The target was the sporulation protein YqfC from Lachnospiraceae.

Target sequence: MQNGLEQAKNHIADSAQIPKDVSMGMPILTITGDSELCVENYRRILEYTSERIRIQTRTGYIKIDGNRLTIIYYSNDDMKIIGKIGTIEYQ

Starting binder sequence: PPGATVTVTRRPNFINVIAEAENGEVAEEAIIESIREEAGDYEELIEAVTEELEKALEDVPDDEPVKVIVLVNFEGEEPDVLVFLER

In silico complex, binder last:
Amino acid sequence: MQNGLEQAKNHIADSAQIPKDVSMGMPILTITGDSELCVENYRRILEYTSERIRIQTRTGYIKIDGNRLTIIYYSNDDMKIIGKIGTIEYQ
Amino acid sequence: PPGATVTVTRRPNFINVIAEAENGEVAEEAIIESIREEAGDYEELIEAVTEELEKALEDVPDDEPVKVIVLVNFEGEEPDVLVFLER
Repeated sequence: MQNGLEQAKNHIADSAQIPKDVSMGMPILTITGDSELCVENYRRILEYTSERIRIQTRTGYIKIDGNRLTIIYYSNDDMKIIGKIGTIEYQ
Repeated sequence: PPGATVTVTRRPNFINVIAEAENGEVAEEAIIESIREEAGDYEELIEAVTEELEKALEDVPDDEPVKVIVLVNFEGEEPDVLVFLER
């Protein structure tokens, strides 16, 4: 098997402009005001209290501090948090 | 049940149960009752939740108030259960 990118690039439309975060599984955070946070491509939930949610991602950790934080759904790699979001910190 | 306050968030294939209780036994009973109410006769799920709750509560003193959070996703072939304690 040929190692490297030559074989993949010959037939793959690399010019398809796939966003780097999608193709590499980077975490994607979608924030609506200070009340909703969607996280895509997370790996695991490490802490979950009403004032803190801490998650592991491919690139590190994300700590969410706030009040009345609630995970209203999660799947293998997506979750939605509601509440009063105070800070979001990459660690 | 007496001695517990329970908050349930339900979506298709997802349950979040938060129980504040006077001790782990009361919390576990309240959570299991809530899961049965929401998911019905899904015995595999109840067994998975019970197992994870008992593991999480194993080191909690019997007389200590607890806040227990259980997340359940049963979209796939087997239920996924996470348990968190806030002490």

All structures and binding effects described here were computed, and none was measured.

## Trial 1: Positions 9 and 16

Per the model, the binder substitutions Thr9→Tyr and Asn16→Leu probably impaired recognition relative to the starting design, the initial baseline. Thr9 had rested against target Ile72, while Asn16 had hydrogen-bonded to target Tyr48 and the backbone of target Ile71. The variant could not be placed reliably, but a leucine side chain cannot form hydrogen bonds, which suggested one cost.

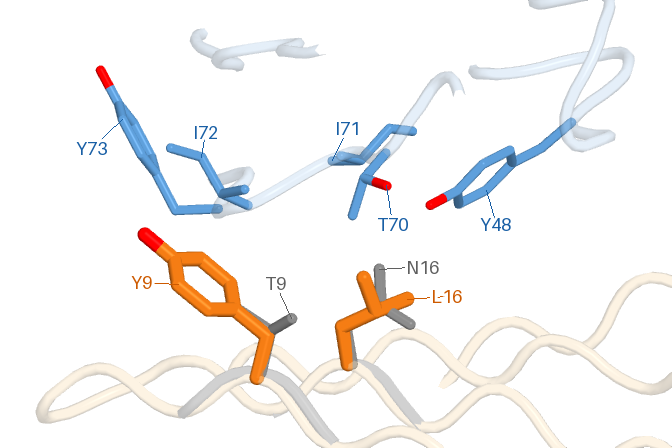
Asn16→Leu and Thr9→Tyr overlaid on the baseline pose, with old side chains gray, new ones orange, and target residues, including Tyr48, Ile71 and Ile72, blue. Dashes in these pictures mark polar contacts in a single prediction; the text goes by what most predictions agree on, which may be fewer bonds.

## Trial 2: Positions 71 and 80

In this binder, Leu71→Val with Asp80→Tyr sharply reduced predicted binding. Leu71 had contacted target Tyr48, Ile71 and Tyr74, and Asp80 had hydrogen-bonded to that same Tyr74 through side chain and backbone. No dependable pose emerged. Valine's shorter reach or the loss of the carboxylate may have loosened the patch, and the baseline stayed.

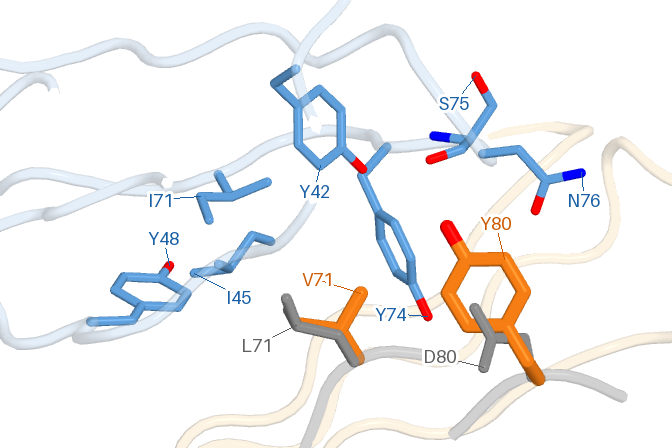
Asp80→Tyr and Leu71→Val overlaid on the baseline pose, near target Tyr48, Ile71 and Tyr74.

## Trial 3: Positions 73 and 86

Set against the baseline, the Asn73→His and Glu86→His variant was inferior in computed binding. Binder Asn73 had touched target Tyr74 and hydrogen-bonded to its backbone, while Glu86 had lain against target Thr49. Histidine holds its polar atoms in a rigid ring and perhaps could not reproduce that geometry, though its placement was uncertain.

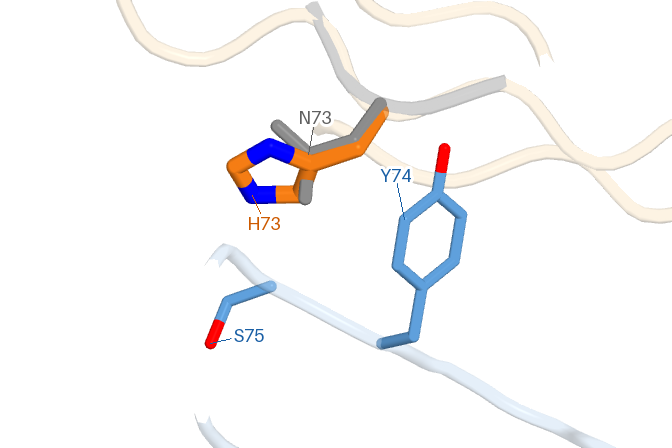
Asn73→His overlaid on the baseline pose, beside target Tyr74 and Ser75.

## Trial 4: Positions 82 and 84

Modelled binding under Leu82→Tyr and Phe84→Tyr was severely impaired. Binder Leu82 had packed against target Tyr74, and Phe84 against target Ile45 and Tyr48. Each substitution added a hydroxyl, which is costly to bury without a partner, and position 82 also grew bulkier. Without a trustworthy structure, either explanation remained conjecture.

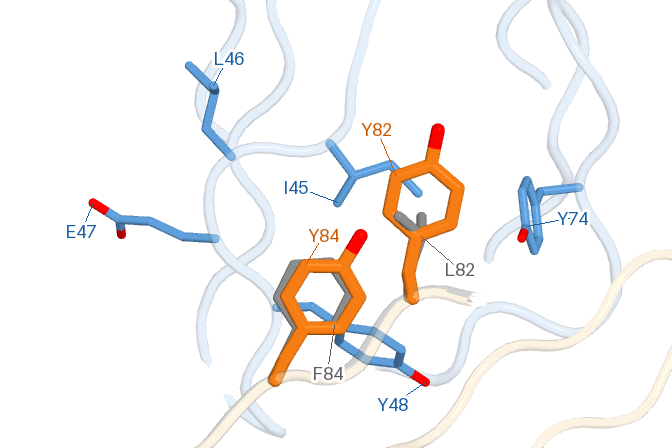
Phe84→Tyr and Leu82→Tyr overlaid on the baseline pose, near target Ile45, Tyr48 and Tyr74.

## Trial 5: Positions 71, 72, 81 and 84

Per the model, Leu71→Trp, Val72→Tyr, Val81→Met and Phe84→Leu probably weakened recognition greatly. The binder's valines had only grazed target Tyr74, whereas Leu71 and Phe84 had both leaned on target Tyr48. Enlarging one of these and shrinking the other plausibly spoiled the fit, but the complex was unresolved and the effects could not be separated.

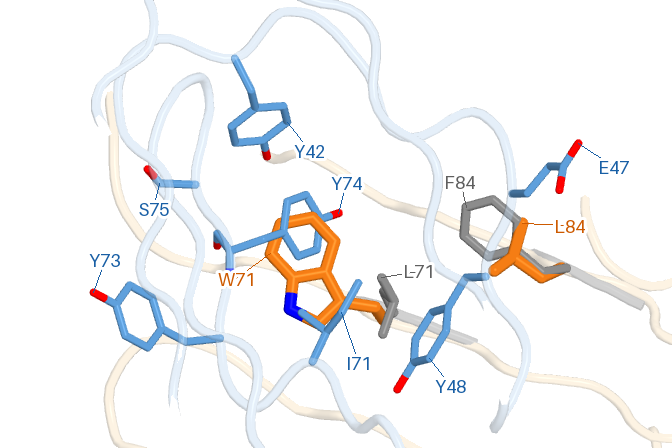
Leu71→Trp and Phe84→Leu overlaid on the baseline pose, near target Tyr48, Ile71 and Tyr74.

## Trial 6: Positions 69 and 84

In this binder, Ile69→Phe with Phe84→Ile greatly reduced expected binding. Both original residues had contacted target Tyr48 from neighboring strands, and their replacements could not be located with confidence. The exchange preserved the amino acid composition, which suggested that the placement of each hydrophobic shape mattered more than total hydrophobicity.

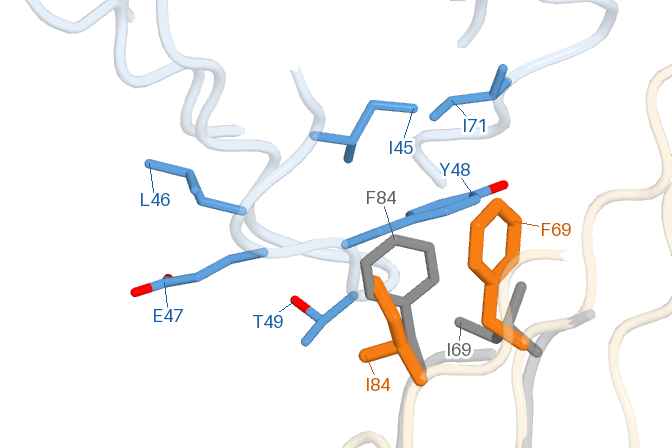
Phe84→Ile and Ile69→Phe overlaid on the baseline pose, near target Ile45 and Tyr48.

## Trial 7: Positions 11 and 84

Compared with the baseline, the Arg11→Val and Phe84→Trp variant showed inferior predicted binding. Binder Arg11 had only brushed target Ile72, while Phe84 had covered target Ile45 and Tyr48. Tryptophan kept an aromatic surface but may have been too large. The new pose was unreliable, and losing the arginine could also have contributed.

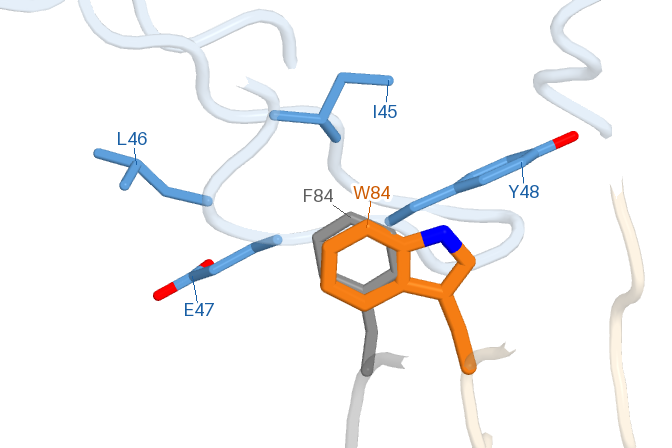
Phe84→Trp with target Ile45, Leu46, Glu47 and Tyr48.

## Trial 8: Positions 71 and 86

Computed binding under Leu71→Phe and Glu86→Asn was heavily impaired. Binder Leu71 had sat among target Tyr48, Ile71 and Tyr74, where a broad, flat ring might not fit. Asparagine, being shorter than glutamate, might also have fallen short of target Thr49. The prediction offered no firm arrangement to test either idea.

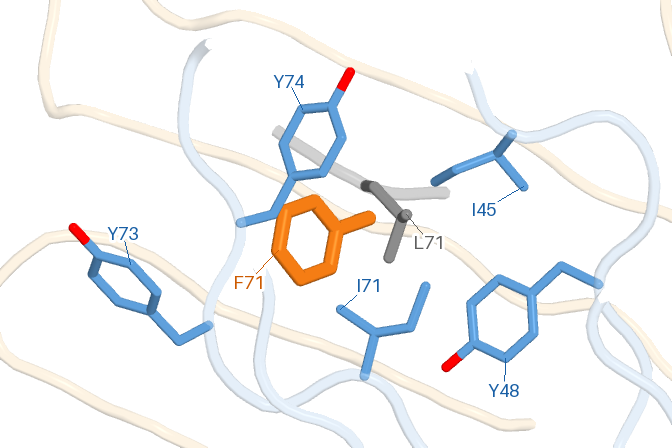
Leu71→Phe among target Tyr48, Ile71 and Tyr74.

## Trial 9: Positions 71 and 86

Per the model, Leu71→Trp with Glu86→Gln probably impaired recognition severely. Glutamine removed the charge but kept the length that had reached target Thr49, whereas tryptophan added considerable bulk where leucine had met target Tyr48, Ile71 and Tyr74. Although the new contacts were unknown, the earlier losses involving binder position 71 made crowding a reasonable suspect.

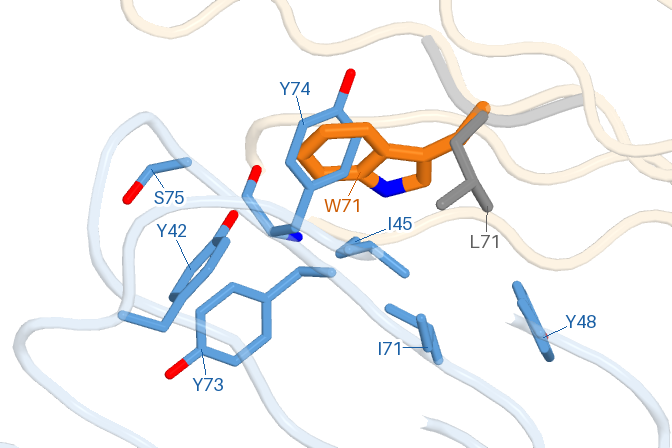
Leu71→Trp overlaid on the baseline pose, near target Tyr48, Ile71 and Tyr74.

## Trial 10: Positions 16 and 71

In this binder, Asn16→Thr with Leu71→Lys cut predicted binding steeply. Both original residues had engaged target Tyr48 and Ile71, asparagine by hydrogen bonding and leucine by packing. No credible pose was obtained. Threonine may have been too short for those bonds, and lysine would have brought a charge into a largely nonpolar patch.

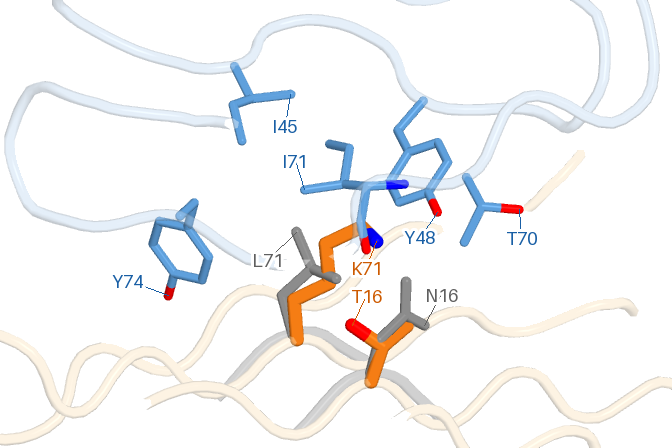
Leu71→Lys and Asn16→Thr overlaid on the baseline pose, near target Tyr48, Ile71 and Tyr74.

## Trial 11: Positions 67, 72, 84 and 86

The variant carrying Lys67→Arg, Val72→Thr, Phe84→Tyr and Glu86→Pro was inferior in modelled binding to the baseline, still the starting design. Binder Lys67 and Val72 had scarcely reached the target, while Phe84 had met target Ile45 and Tyr48, and Glu86 target Thr49. Proline lacks a backbone NH and may have disturbed the binder's fourth strand, but the uncertain pose left the cause open.

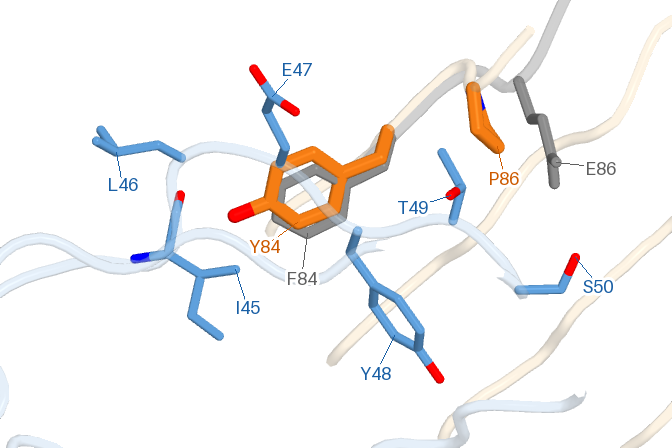
Phe84→Tyr and Glu86→Pro overlaid on the baseline pose, near target Ile45, Tyr48 and Thr49.

## Trial 12: Positions 9, 26, 74 and 80

Predicted binding under Thr9→Ile, Val26→Ser, Phe74→Met and Asp80→Glu was improved, and all four entered the baseline. Binder Ile9 kept the contact with target Ile72, now with a wholly nonpolar side chain. Glu80 still packed against and hydrogen-bonded to target Tyr74, although the bond from its own backbone was gone. Binder positions 26, in the first helix, and 74, in a loop, made no lasting target contact before or after.

The pose also shifted. Binder Asn73 traded its hydrogen bond to the backbone of target Tyr74 for one to target Asn76, whose backbone now bonded to binder Glu75. Binder Leu71 lost contact with target Tyr74. The longer glutamate may have allowed this rearrangement, but no single substitution could be credited.

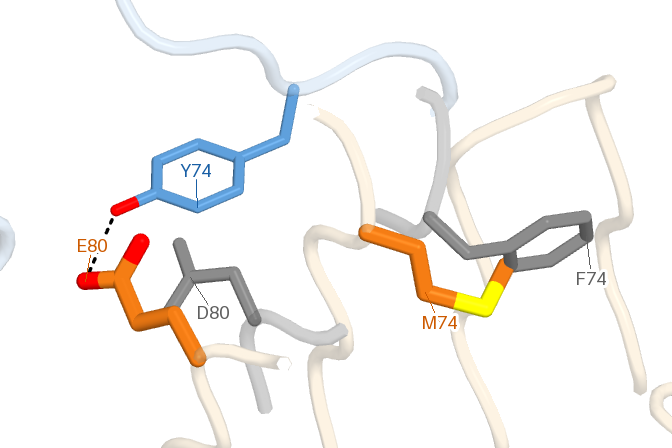
Asp80→Glu and Phe74→Met with target Tyr74.

## Trial 13: Positions 20 and 76

Set against the new baseline, the Glu20→Thr and Gly76→Asp variant was superior in computed binding, and both substitutions were kept. Binder position 20, on the second strand, had no stable target contact in either form. In the loop, Gly76 had likewise had none, but aspartate hydrogen-bonded to target Asn76. A carboxylate is a good partner for an amide, so this bond was the likelier source of the gain, though it was not tested alone.

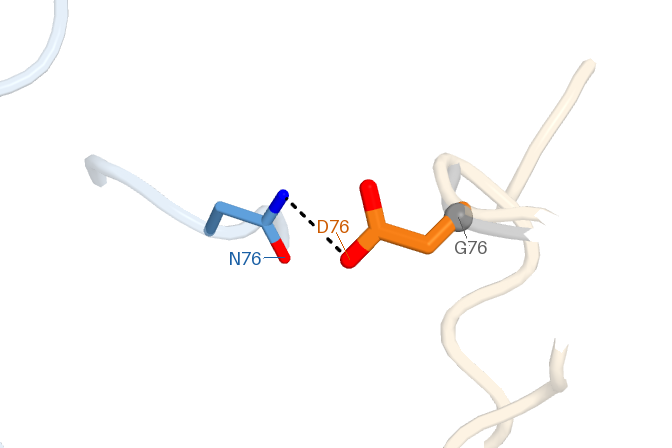
Gly76→Asp beside target Asn76.

## Trial 14: Positions 51 and 69

Per the model, Glu51→Arg with Ile69→Met probably enhanced recognition, and the pair was carried forward. Binder Met69 lay against target Tyr48 as isoleucine had, while position 51, in the second helix, remained without a steady contact. Flexible, unbranched methionine may have followed the aromatic ring more closely, or the charge reversal may have acted indirectly. The contacts alone did not explain the gain.

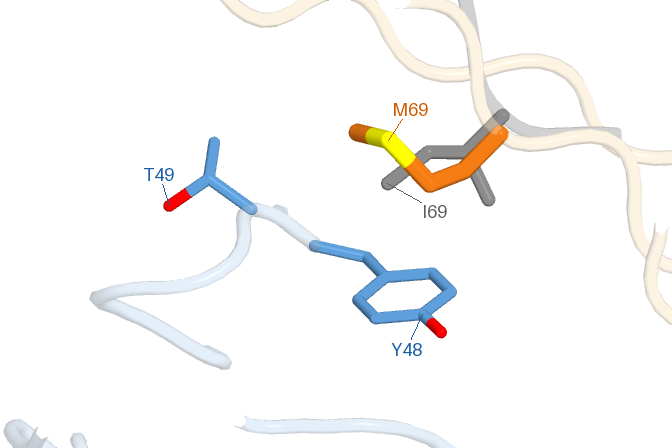
Ile69→Met beside target Tyr48 and Thr49.

## Trial 15: Positions 14 and 71

In this binder, Phe14→Asn with Leu71→Tyr drastically reduced predicted binding. Phe14 had spread across target Ile71, Ile72, Tyr73 and Tyr74, whereas asparagine only hydrogen-bonded to the backbone of target Tyr74. Binder Tyr71 kept leucine's partners, added packing against target Tyr74, and bonded to target Tyr48 and the backbone of target Ile71.

In the shifted pose, binder Asn16 lost those very hydrogen bonds and bonded instead to the backbone of target Ile72, which binder Arg11 released. The tyrosine thus seemed mainly to replace existing bonds while a broad nonpolar contact was lost. The baseline was retained.

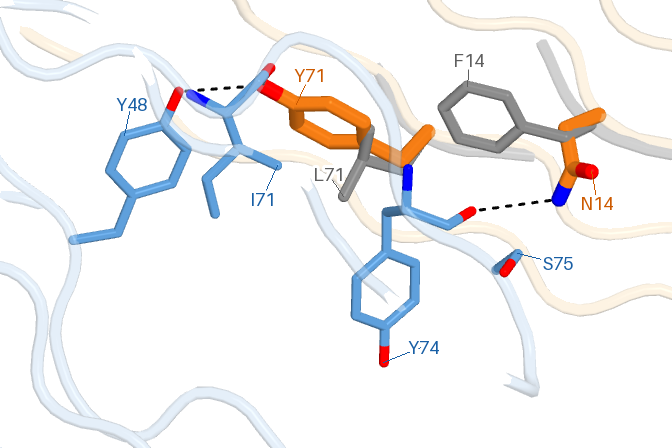
Leu71→Tyr and Phe14→Asn near target Tyr48, Ile71 and Tyr74, with the old binder overlaid on the new pose.

## Trial 16: Positions 9, 67, 75 and 86

Against the baseline, the Ile9→Gly, Lys67→Ser, Glu75→Ile and Glu86→Tyr variant was far inferior in expected binding. Binder Ile9 had contacted target Ile72, and Lys67 had skimmed target Ser50. By now, binder Glu75 hydrogen-bonded to the side chain and backbone of target Asn76, and Glu86 did likewise with target Ser50. The variant had no reliable placement, but removing both carboxylates and a packing side chain plausibly weakened several sites at once.

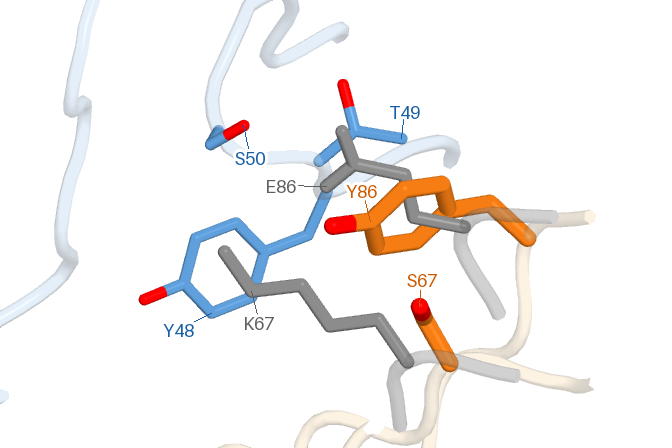
Glu86→Tyr and Lys67→Ser near target Tyr48, Thr49 and Ser50.

## Trial 17: Positions 67 and 75

Modelled binding under Lys67→Gln and Glu75→Tyr was greatly impaired. Binder position 67 lost only a marginal contact with target Ser50. Tyr75 still touched target Ser75, but gave up glutamate's packing and hydrogen bonds with target Asn76, and binder Glu80 stopped packing against target Tyr74. The loop's polar attachment to target Asn76 therefore appeared important, and an aromatic ring a poor replacement.

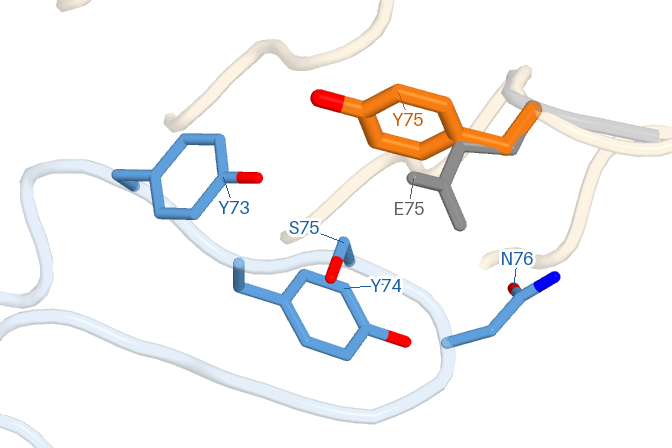
Glu75→Tyr near target Tyr74, Ser75 and Asn76, with the old binder overlaid on the new pose.

## Trial 18: Positions 71, 75, 76 and 82

Per the model, Leu71→Lys, Glu75→Asp, Asp76→Arg and Leu82→Phe probably damaged recognition severely. Binder Leu71 had met target Tyr48 and Ile71, Leu82 had met target Tyr74, and both loop acids had bonded to target Asn76. A buried charge, a shortened acid, a charge reversal and added bulk were all possible causes, with no dependable structure to distinguish them.

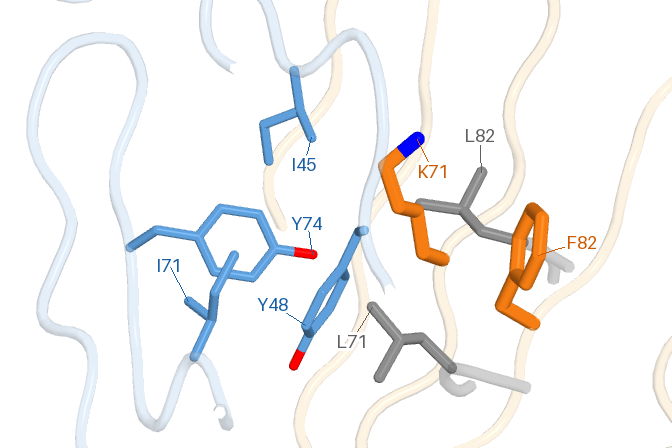
Leu71→Lys and Leu82→Phe near target Tyr48, Ile71 and Tyr74.

## Trial 19: Positions 80 and 85

In this binder, Glu80→Met with Leu85→Gln strongly reduced computed binding. Position 85 only grazed target Thr49 in either form. Methionine lost glutamate's hydrogen bond and packing with target Tyr74, merely brushing it and target Asn76.

Binder Leu71 regained contact with target Tyr74, and binder Asn73 switched its hydrogen bond from target Asn76 back to that tyrosine's backbone. Binder Arg11 lost its bond to the backbone of target Ile72, and Glu75 its packing against target Ser75. This partial reversal suggested that Glu80 had helped maintain the baseline's arrangement.

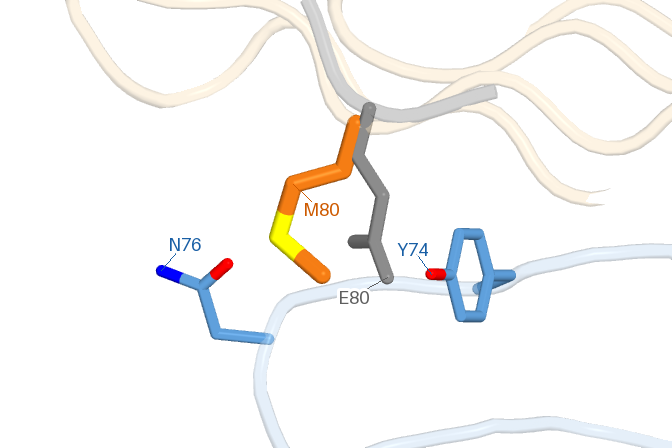
Glu80→Met beside target Tyr74 and Asn76.

## The resulting design

The best design was the baseline established in trial 14. It carried Thr9→Ile, Glu20→Thr, Val26→Ser, Glu51→Arg, Ile69→Met, Phe74→Met, Gly76→Asp and Asp80→Glu. Its predicted binding was far better than that of the starting design, and its interface was modelled with confidence.

Final binder sequence: PPGATVTVIRRPNFINVIATAENGESAEEAIIESIREEAGDYEELIEAVTRELEKALEDVPDDEPVKVMVLVNMEDEEPEVLVFLER

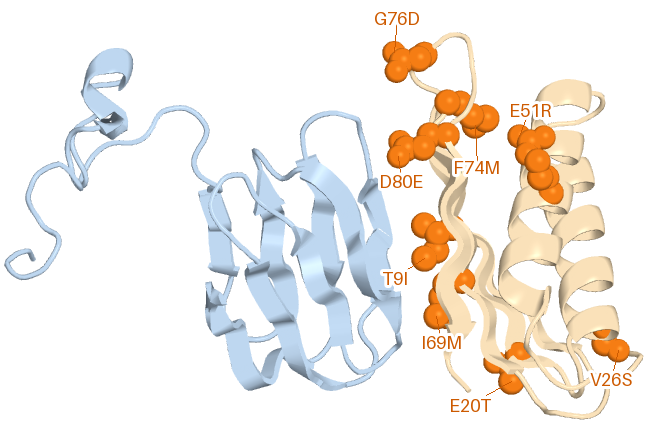
The whole final complex, with the target pale blue, the binder pale orange, and side chains that differ from the start as orange spheres.

## What the predictions favored

Every trial combined substitutions, so preferences at individual positions remained inferences. The predictions favored a binder sheet with a closely fitted nonpolar face: Ile9 against target Ile72, Phe14 across target Ile71 to Tyr74, Met69 and Leu71 against target Tyr48, Leu82 against target Tyr74, and Phe84 along target Ile45 to Tyr48.

They also favored specific polar partners. Binder Asn16 bonded to target Tyr48 and the backbone of target Ile71, Arg11 to the backbone of target Ile72, Glu80 to target Tyr74, and Glu86 to target Ser50. The binder's Asn73 and acidic loop residues Glu75 and Asp76 converged on target Asn76.

The predictions disfavored every variant that replaced binder Leu71, whether with a smaller, aromatic or charged residue, and every variant that replaced Phe14, Asn16 or Phe84. Aromatic rings at binder position 82 and loss of the carboxylates at 75, 76, 80 or 86 also accompanied poorer results. The preferred surface had medium aliphatic side chains at 9, 69, 71 and 82, phenyl rings at 14 and 84, amides at 16 and 73, and acids able to reach the target's hydrogen-bond donors.